Student: This site mixes aromatic side chains with charged and polar ones, many on loops. How does a binder cover the greasy parts without burying unpaired charges? The target is a CENP-V/GFA domain-containing protein from Pseudomonadota, and the binder is an 83-residue minibinder.

Target sequence: MIALEGGCACGEVRYRLLSAPIVVNCCHCRSCQRESGSAFALNAVIETDRVETLGAAPERIDTPSDSGKGQAILRCPSCKVAVWSHYGGAGNAASFVRVGTLDDPAAYPPDVHVFTVSRRPWVAIPPGSESFEQFYSRKDVPRIYGEDGAARWGSLMGR

Starting binder: GEAYLRLLEDFLHELIADFFMFGDDEDDPVEADDDPNEYMEVALEHRDLVEALRRLRAAGELSAEATREFFRALKELRRRRRQ

Folding the sequences together gives this model.
């Protein structure tokens, strides 16, 4: 069994993914740019019960969100690197793991790019990528997530 | 101005992502083939509605119910636009 590990910058927070993500989402919206301090946010979406904490527990910081449902950002208590988020639409059931905190982020290329209308012009999206100026329709989910990912997401959302 | 319009677009991006990805466990206004681009277009044609919602967020008063009602209004306005 291959465990997929990651952690913060200082090594106090360590975690393990117990399976592949449901989907890897690259969000180019301005809110994600501000929150991350980067050109986009890259998240591996996974069931929370498949994220195992190995070291110190990350600190939960609750923030408001534009939707009114809130976001919790999980950060190392010492170095403050954010390792994952929970969005209020899925509560604590789904974790949005920051791909850049995984030990091998090259293994997690985006499955989809969203809000490309606000993409920084110096960021290239590979040709043939699943890419949306705004967001994908729900009918696109089986194609983007794959059969397994779509089934896992449906279970998580109670559908 | 241009800065103000960009502010409204940024606000709308999070709302669009939330409803298309997560839906609403009470009464989900988004259908499988609904187009997020069309919702964005309709919203930007009715900026007073968007600004009212943004002001609720700024006041700490934006609820999931208010957001749900916003999307229902957009769906109705979309229907009028298509005629």
């Amino acid at each position: 069994m291959i465990a997929l590990e990651g952690g913060c910058a200082c090594g106090e927070v360590r975690y393990r993914l117990l399976s592949a993500p449901i989907v890897v989402n690259c969000c180019h919206c301005r809110s994600c740019q501000r929150e991350s301090g980067s050109a986009f946010a890259l998240n591996a979406v996974i069931e929370t019960d498949r994220v195992e904490t190995l070291g110190a527990a990350p600190e939960r910081i609750d923030t408001p969100s534009d939707s009114g449902k809130g976001q919790a950002i999980l950060r190392c208590p010492s170095c403050k690197v954010a390792v994952w988020s929970h969005y209020g639409g899925a509560g604590n059931a789904a974790s949005f793991v920051r791909v850049g905190t995984l030990d091998d982020p090259a293994a997690y290329p985006p499955d989809v790019h969203v809000f490309t209308v606000s993409r920084r012009p110096w960021v290239a999206i590979p040709p043939g990528s699943e890419s949306f100026e705004q967001f994908y329709s729900r009918k696109d989910v089986p194609r983007i997530y794959g059969e397994d990912g779509a089934a896992r997401w449906g279970s998580l959302m109670g559908r | 101005g241009e800065a103000y319009l960009r502010l409204l677009e940024d606000f709308l991006h999070e709302l669009i992502a939330d409803f298309f990805m997560f839906g609403d466990d009470e009464d989900d206004p988004v259908e499988a083939d609904d187009d997020p681009n069309e919702y964005m277009e309709v919203a930007l044609e009715h900026r007073d509605l968007v600004e009212a919602l943004r002001r609720l967020r700024a006041a700490g008063e934006l609820s999931a119910e208010a957001t749900r009602e916003f999307f229902r209004a957009l769906k109705e306005l979309r229907r009028r636009r298509r005629q």

Tutor: It has to match each patch separately. Every structure and shift in binding here is computed, not measured. Each round is compared with the incumbent, the best design so far.

Student: Suppose I introduce D to V at position 10 and D to L at position 33. What happens to binding?

Tutor: Predicted binding falls sharply. Binder D10, in the first helix, lies against target R30, while loop residue D33 grazes target K139. Greasy replacements may suit these basic neighbours poorly, but the variant has no reliable modelled placement, so the cause is uncertain.

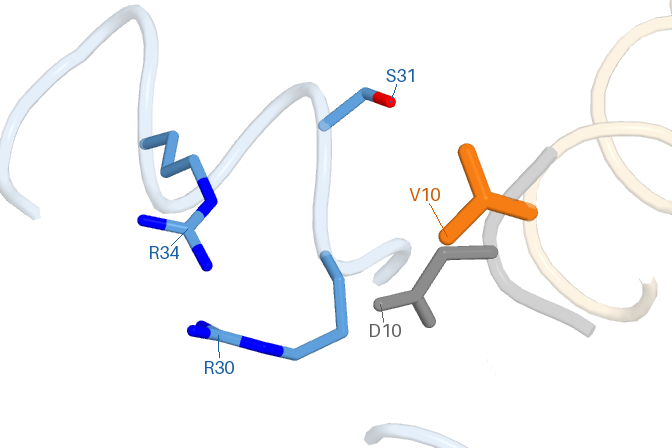
D to V at position 10 near target R30, S31 and R34, with the old side chain gray, the new orange and target residues blue. In every panel, a dashed line is a polar contact in that particular model; the text counts only contacts that most of the models share.

Student: Any benefit from G to L at position 23 and V to L at position 30?

Tutor: No predicted benefit, no harm. In the binder's loop, the backbone hydrogen bond at 23 switches from target K69 to R138. L30 still rests on target R138 but loses its backbone bond. The contacts seem merely reshuffled, and the starting design stays.

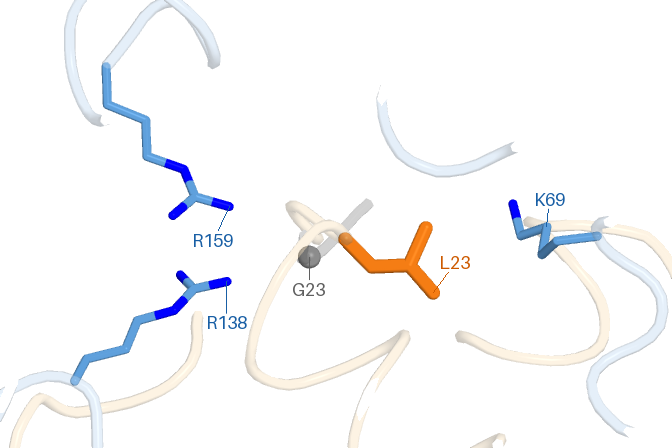
G to L at position 23, with target K69, R138 and R159.

Student: True or false: F to Y at position 20 with R to F at position 57 binds less tightly than the incumbent.

Tutor: True, as predicted. Binder Y20 keeps the contacts with target F135 and R138 and adds S137. In the third helix, F57 touches target S65 and D66 but cannot keep arginine's salt bridge to D66. That loss could matter, as could the added hydroxyl at 20.

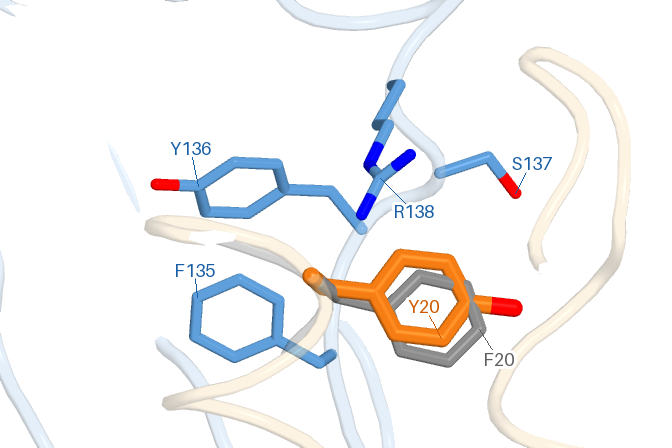
F to Y at position 20, with target F135, Y136, S137 and R138.

Student: Would M to F at position 21 and F to N at position 22 alter binding?

Tutor: Yes, it is expected to weaken. At the end of the binder's first helix, F21 keeps methionine's partners, target F96, F135 and W153. N22 hydrogen-bonds to the target's A90 backbone but gives up Y87, F96 and W153. A small amide probably covers this aromatic patch poorly.

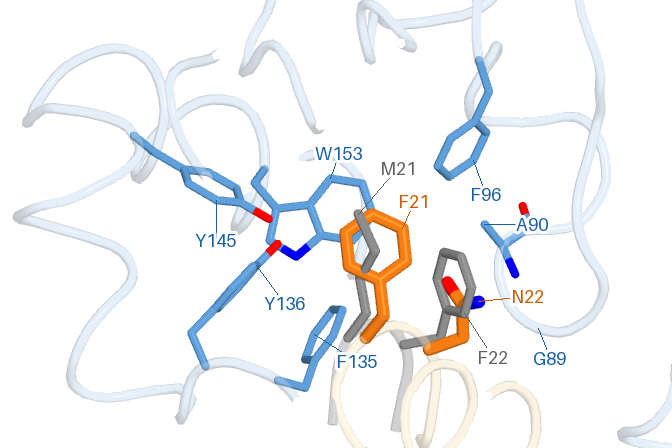
M to F at position 21 and F to N at position 22, with target A90, F96, F135 and W153.

Student: Is the binder improved by D to K at position 18 and A to S at position 32?

Tutor: Apparently not; predicted binding barely moves. Reversing the charge at 18 breaks a salt bridge to target K69, but binder D25 picks one up, perhaps compensating. S32 keeps the backbone bonds to target R138 and K139, which need no particular side chain.

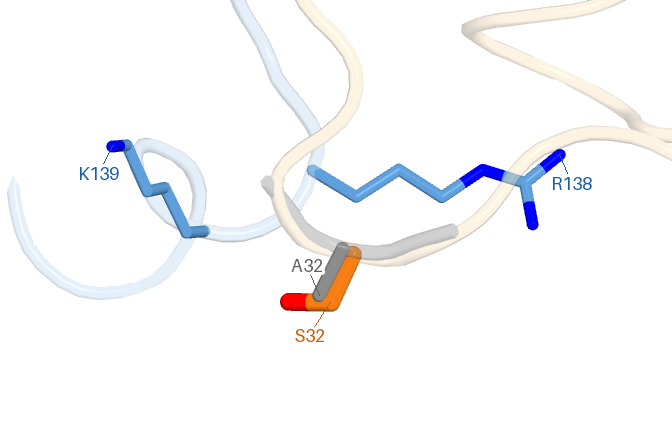
A to S at position 32, with target R138 and K139.

Student: Compare the incumbent with H to Q at position 13 plus V to I at position 42. Which binds more tightly?

Tutor: The variant, by prediction. Binder Q13 still sits against target C29 and F115, but its hydrogen bond moves from Q134 to S118, while binder E9 takes up Q134. The flexible amide may allow a better polar network. Position 42, in the second helix, makes no lasting target contact, though it could help internally. Both changes enter the new incumbent.

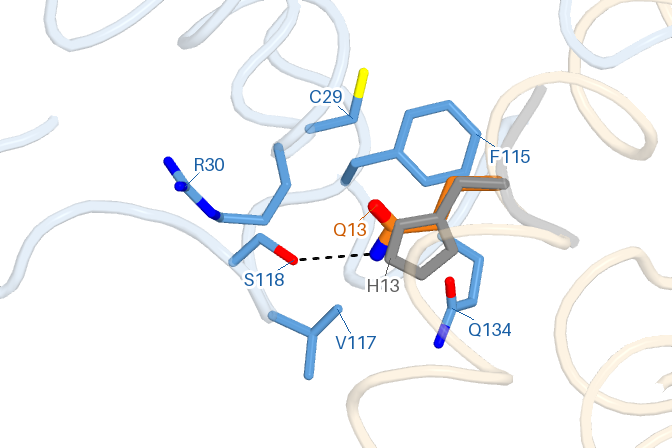
H to Q at position 13, with target C29, F115, S118 and Q134.

Student: What happens if I introduce Q to F at position 13 and D to Y at position 18?

Tutor: Computed binding drops steeply. Binder F13 touches target F115, V117 and Q134, but the bonds to target S118 and from binder E9 to Q134 disappear. Y18 reaches target G89 and surrenders the K69 salt bridge. Since lysine was tolerated at 18, ring bulk or the lost polar network seems likelier than lost charge.

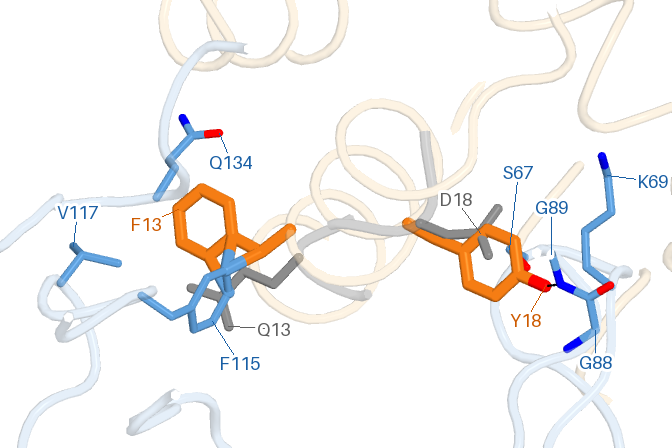
Q to F at position 13 and D to Y at position 18, with target K69, G89, F115 and Q134.

Student: Any gain from E to P at position 26 and A to D at position 32?

Tutor: Neither gain nor loss is predicted. Binder loop position 26 has no persistent target contact either way. D32 keeps the backbone bond to target K139, loses the one to R138, and forms no salt bridge despite its charge.

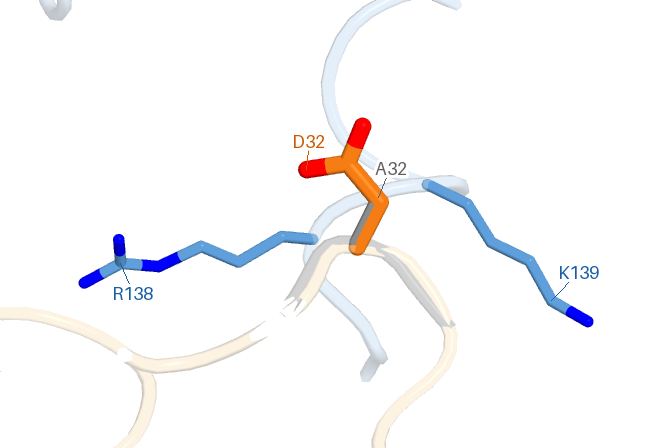
A to D at position 32, with target R138 and K139.

Student: True or false: I to L at position 16 with D to H at position 35 weakens binding.

Tutor: True, and the predicted loss is large. Binder 16 goes from brushing target F135 to brushing Q134, and 35 loses its faint touch on S137. Binder A32 also loses its backbone bonds to target R138 and K139. D35 lies just before the second helix, so it may help position the loop.

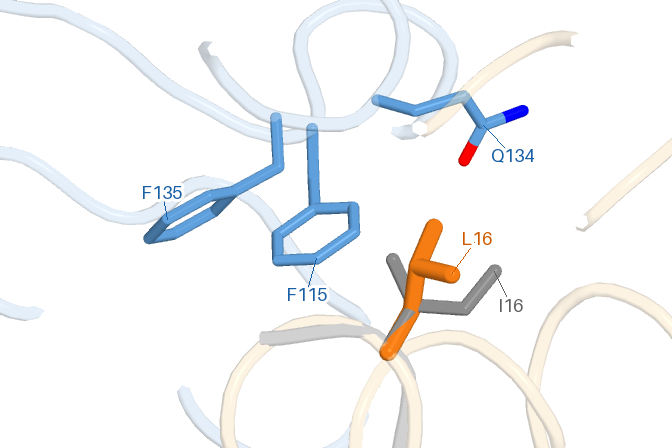
I to L at position 16, with target F115, Q134 and F135.

Student: Would E to P at position 14 and A to E at position 32 make any difference?

Tutor: Yes, the modelled binding is stronger. Binder E14 hydrogen-bonds to the backbone of target D66 but puts acid beside acid. P14 nestles against target S31 and D66 without that repulsion, and binder D18, R57 and L62 gain contacts along this target loop. E32 keeps its backbone bonds and leans on target R138. Charge relief may contribute, though neither change is isolated. Both join the incumbent.

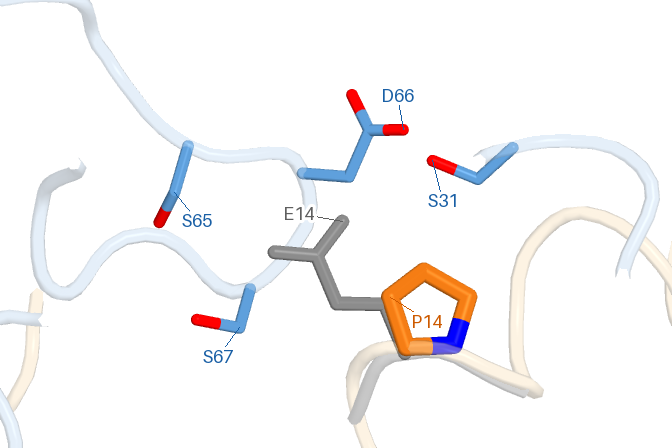
E to P at position 14, with target S31, S65, D66 and S67.

Student: Is the design improved by I to T at position 16 and D to E at position 35?

Tutor: It appears not; predicted binding is much worse. Binder T16 still meets target F115, and E35 gains a salt bridge to K139, but binder L15 and D18 lose contacts with target S67. Threonine may be too polar, or glutamate may shape the loop differently.

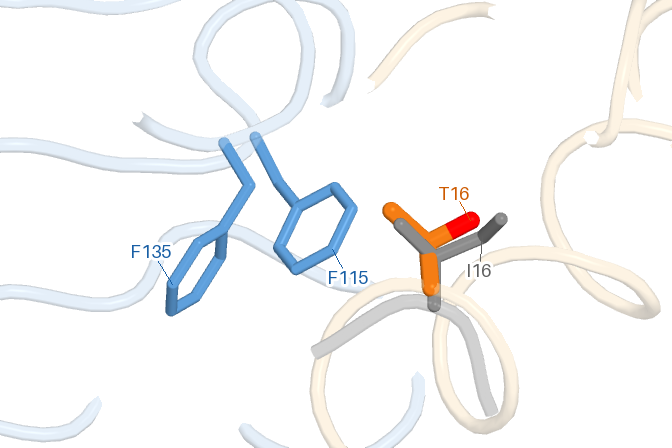
I to T at position 16, with target F115 and F135.

Student: Which binds more tightly, the incumbent or P to N at position 14 with F to Q at position 20?

Tutor: The incumbent is predicted to. Binder N14 hydrogen-bonds to target S31 and D66, and Q20 to the Y136 backbone. However, no ring at 20 now meets target F135, and binder D28 loses its salt bridges. The new bonds may not repay the cost of shedding water.

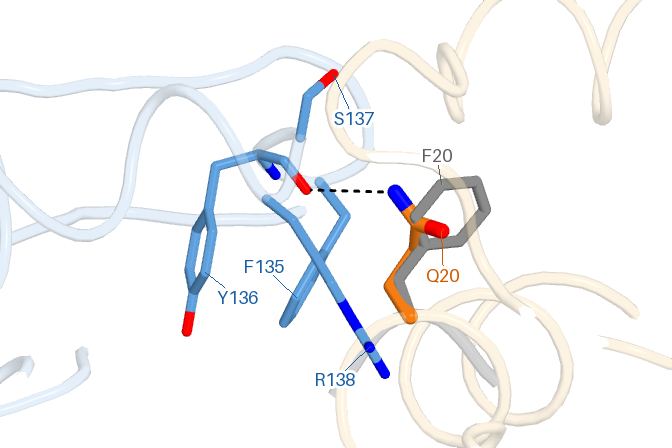
F to Q at position 20, with target F135, Y136, S137 and R138.

Student: Say I introduce E to L at position 9 and F to L at position 20. What happens?

Tutor: Expected binding decreases greatly. Binder L9 cannot hydrogen-bond to target Q134 and only skims V117 and S118. L20 keeps phenylalanine's partners, target F135 and R138, yet binder G23 and D28 lose their polar links. Either the missing bond or the missing ring could be responsible.

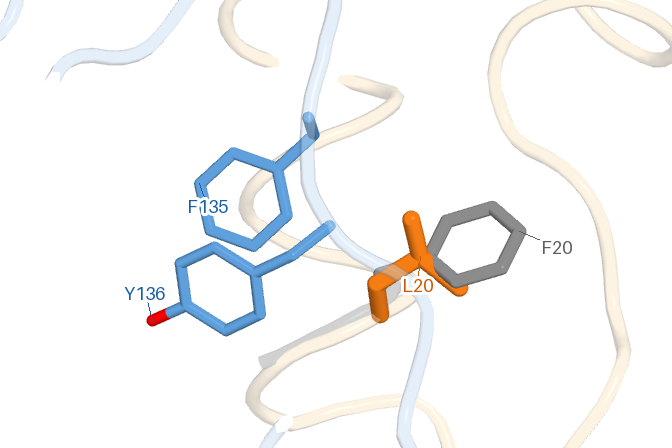
F to L at position 20, with target F135 and Y136.

Student: Any benefit from D to Q at position 34 and D to Y at position 35?

Tutor: None; they are a major predicted liability. Both binder loop positions lose touch with target S137, including the backbone bond from 34, and binder F20 loses its bond to target R138. Short aspartates often stabilize turns and helix starts, which may be their role here.

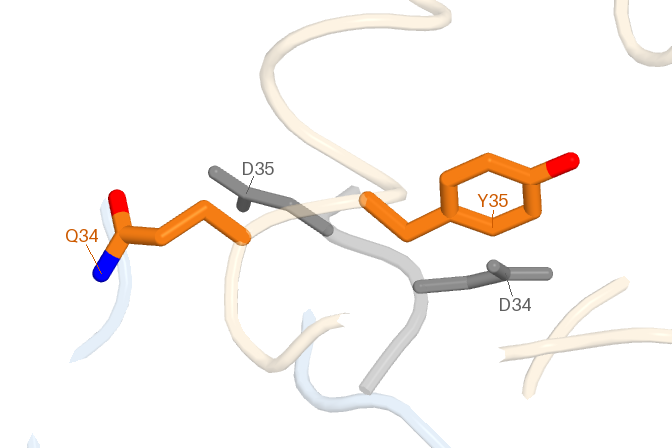
D to Q at position 34 and D to Y at position 35, with the old binder overlaid on the new pose and no target residue near enough to draw.

Student: True or false: D to V at position 28 with T to Q at position 67 loosens binding.

Tutor: False; predicted binding is roughly equal. Binder V28 abandons the salt bridges to target R138 and R159, but G23's backbone engages those arginines. In the fourth helix, Q67 keeps the bond to the target's S67 backbone and adds contact with K69. The bridges look replaceable, and the incumbent stays.

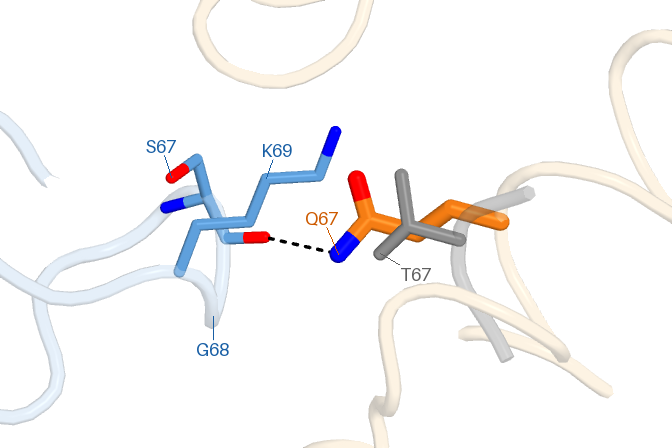
T to Q at position 67, with target S67, G68 and K69.

Student: Would L to P at position 15 and R to P at position 47 alter binding?

Tutor: Yes, it is predicted to be far weaker. Binder 15 loses contact with target S67, while 47 has no steady target partner before or after. Proline lacks a backbone NH and may distort the first or third helix, although position 14 accommodates one.

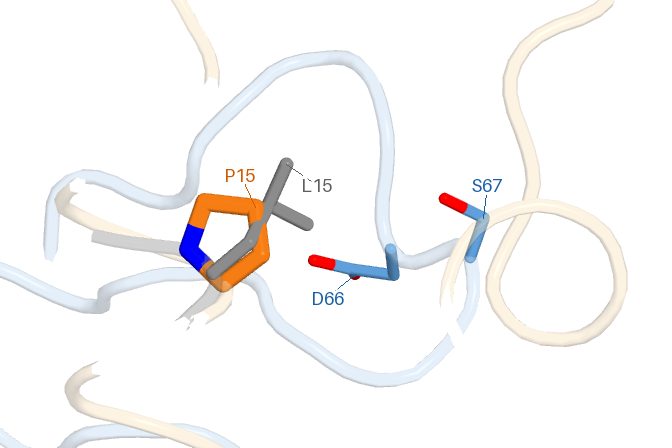
L to P at position 15, with target D66 and S67.

Student: Which design is best overall, and what does this target want?

Tutor: The best carries Q13, P14, E32 and I42, and is predicted to bind far better than the start.

Final binder: GEAYLRLLEDFLQPLIADFFMFGDDEDDPVEEDDDPNEYMEIALEHRDLVEALRRLRAAGELSAEATREFFRALKELRRRRRQ

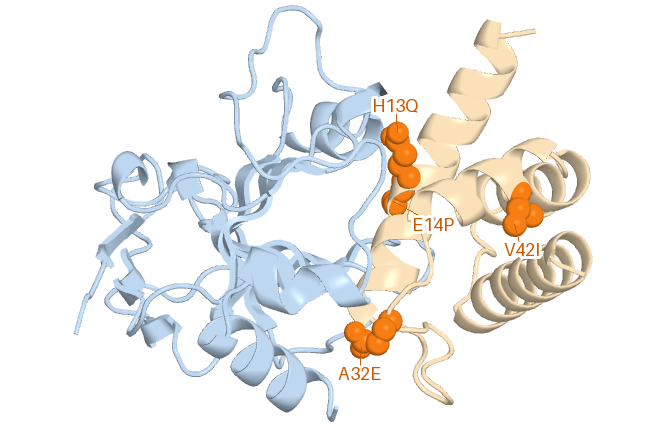
The final complex, with the target pale blue, the binder pale orange and side chains that differ from the start as orange spheres.

Tutor: The predictions favor a first helix with hydrophobic I16, F20, M21 and F22 covering the target's aromatics, especially F115, F135, F96 and W153. Beside them, they favor polar binder E9 and Q13 for target Q134 and S118, and acidic D10 near target R30. Around target D66, compact, uncharged P14 and basic R57 appear suitable.

The binder's loop holds target S137, R138 and K139 largely through its backbone, so position 32 accepts several side chains, whereas D34 and D35 look worth keeping. The predictions discourage rings at 13 and 18 together, a small polar residue at 22, replacing I16 or F20, and prolines at 15 and 47. Because changes come in pairs, each single-position preference remains an inference.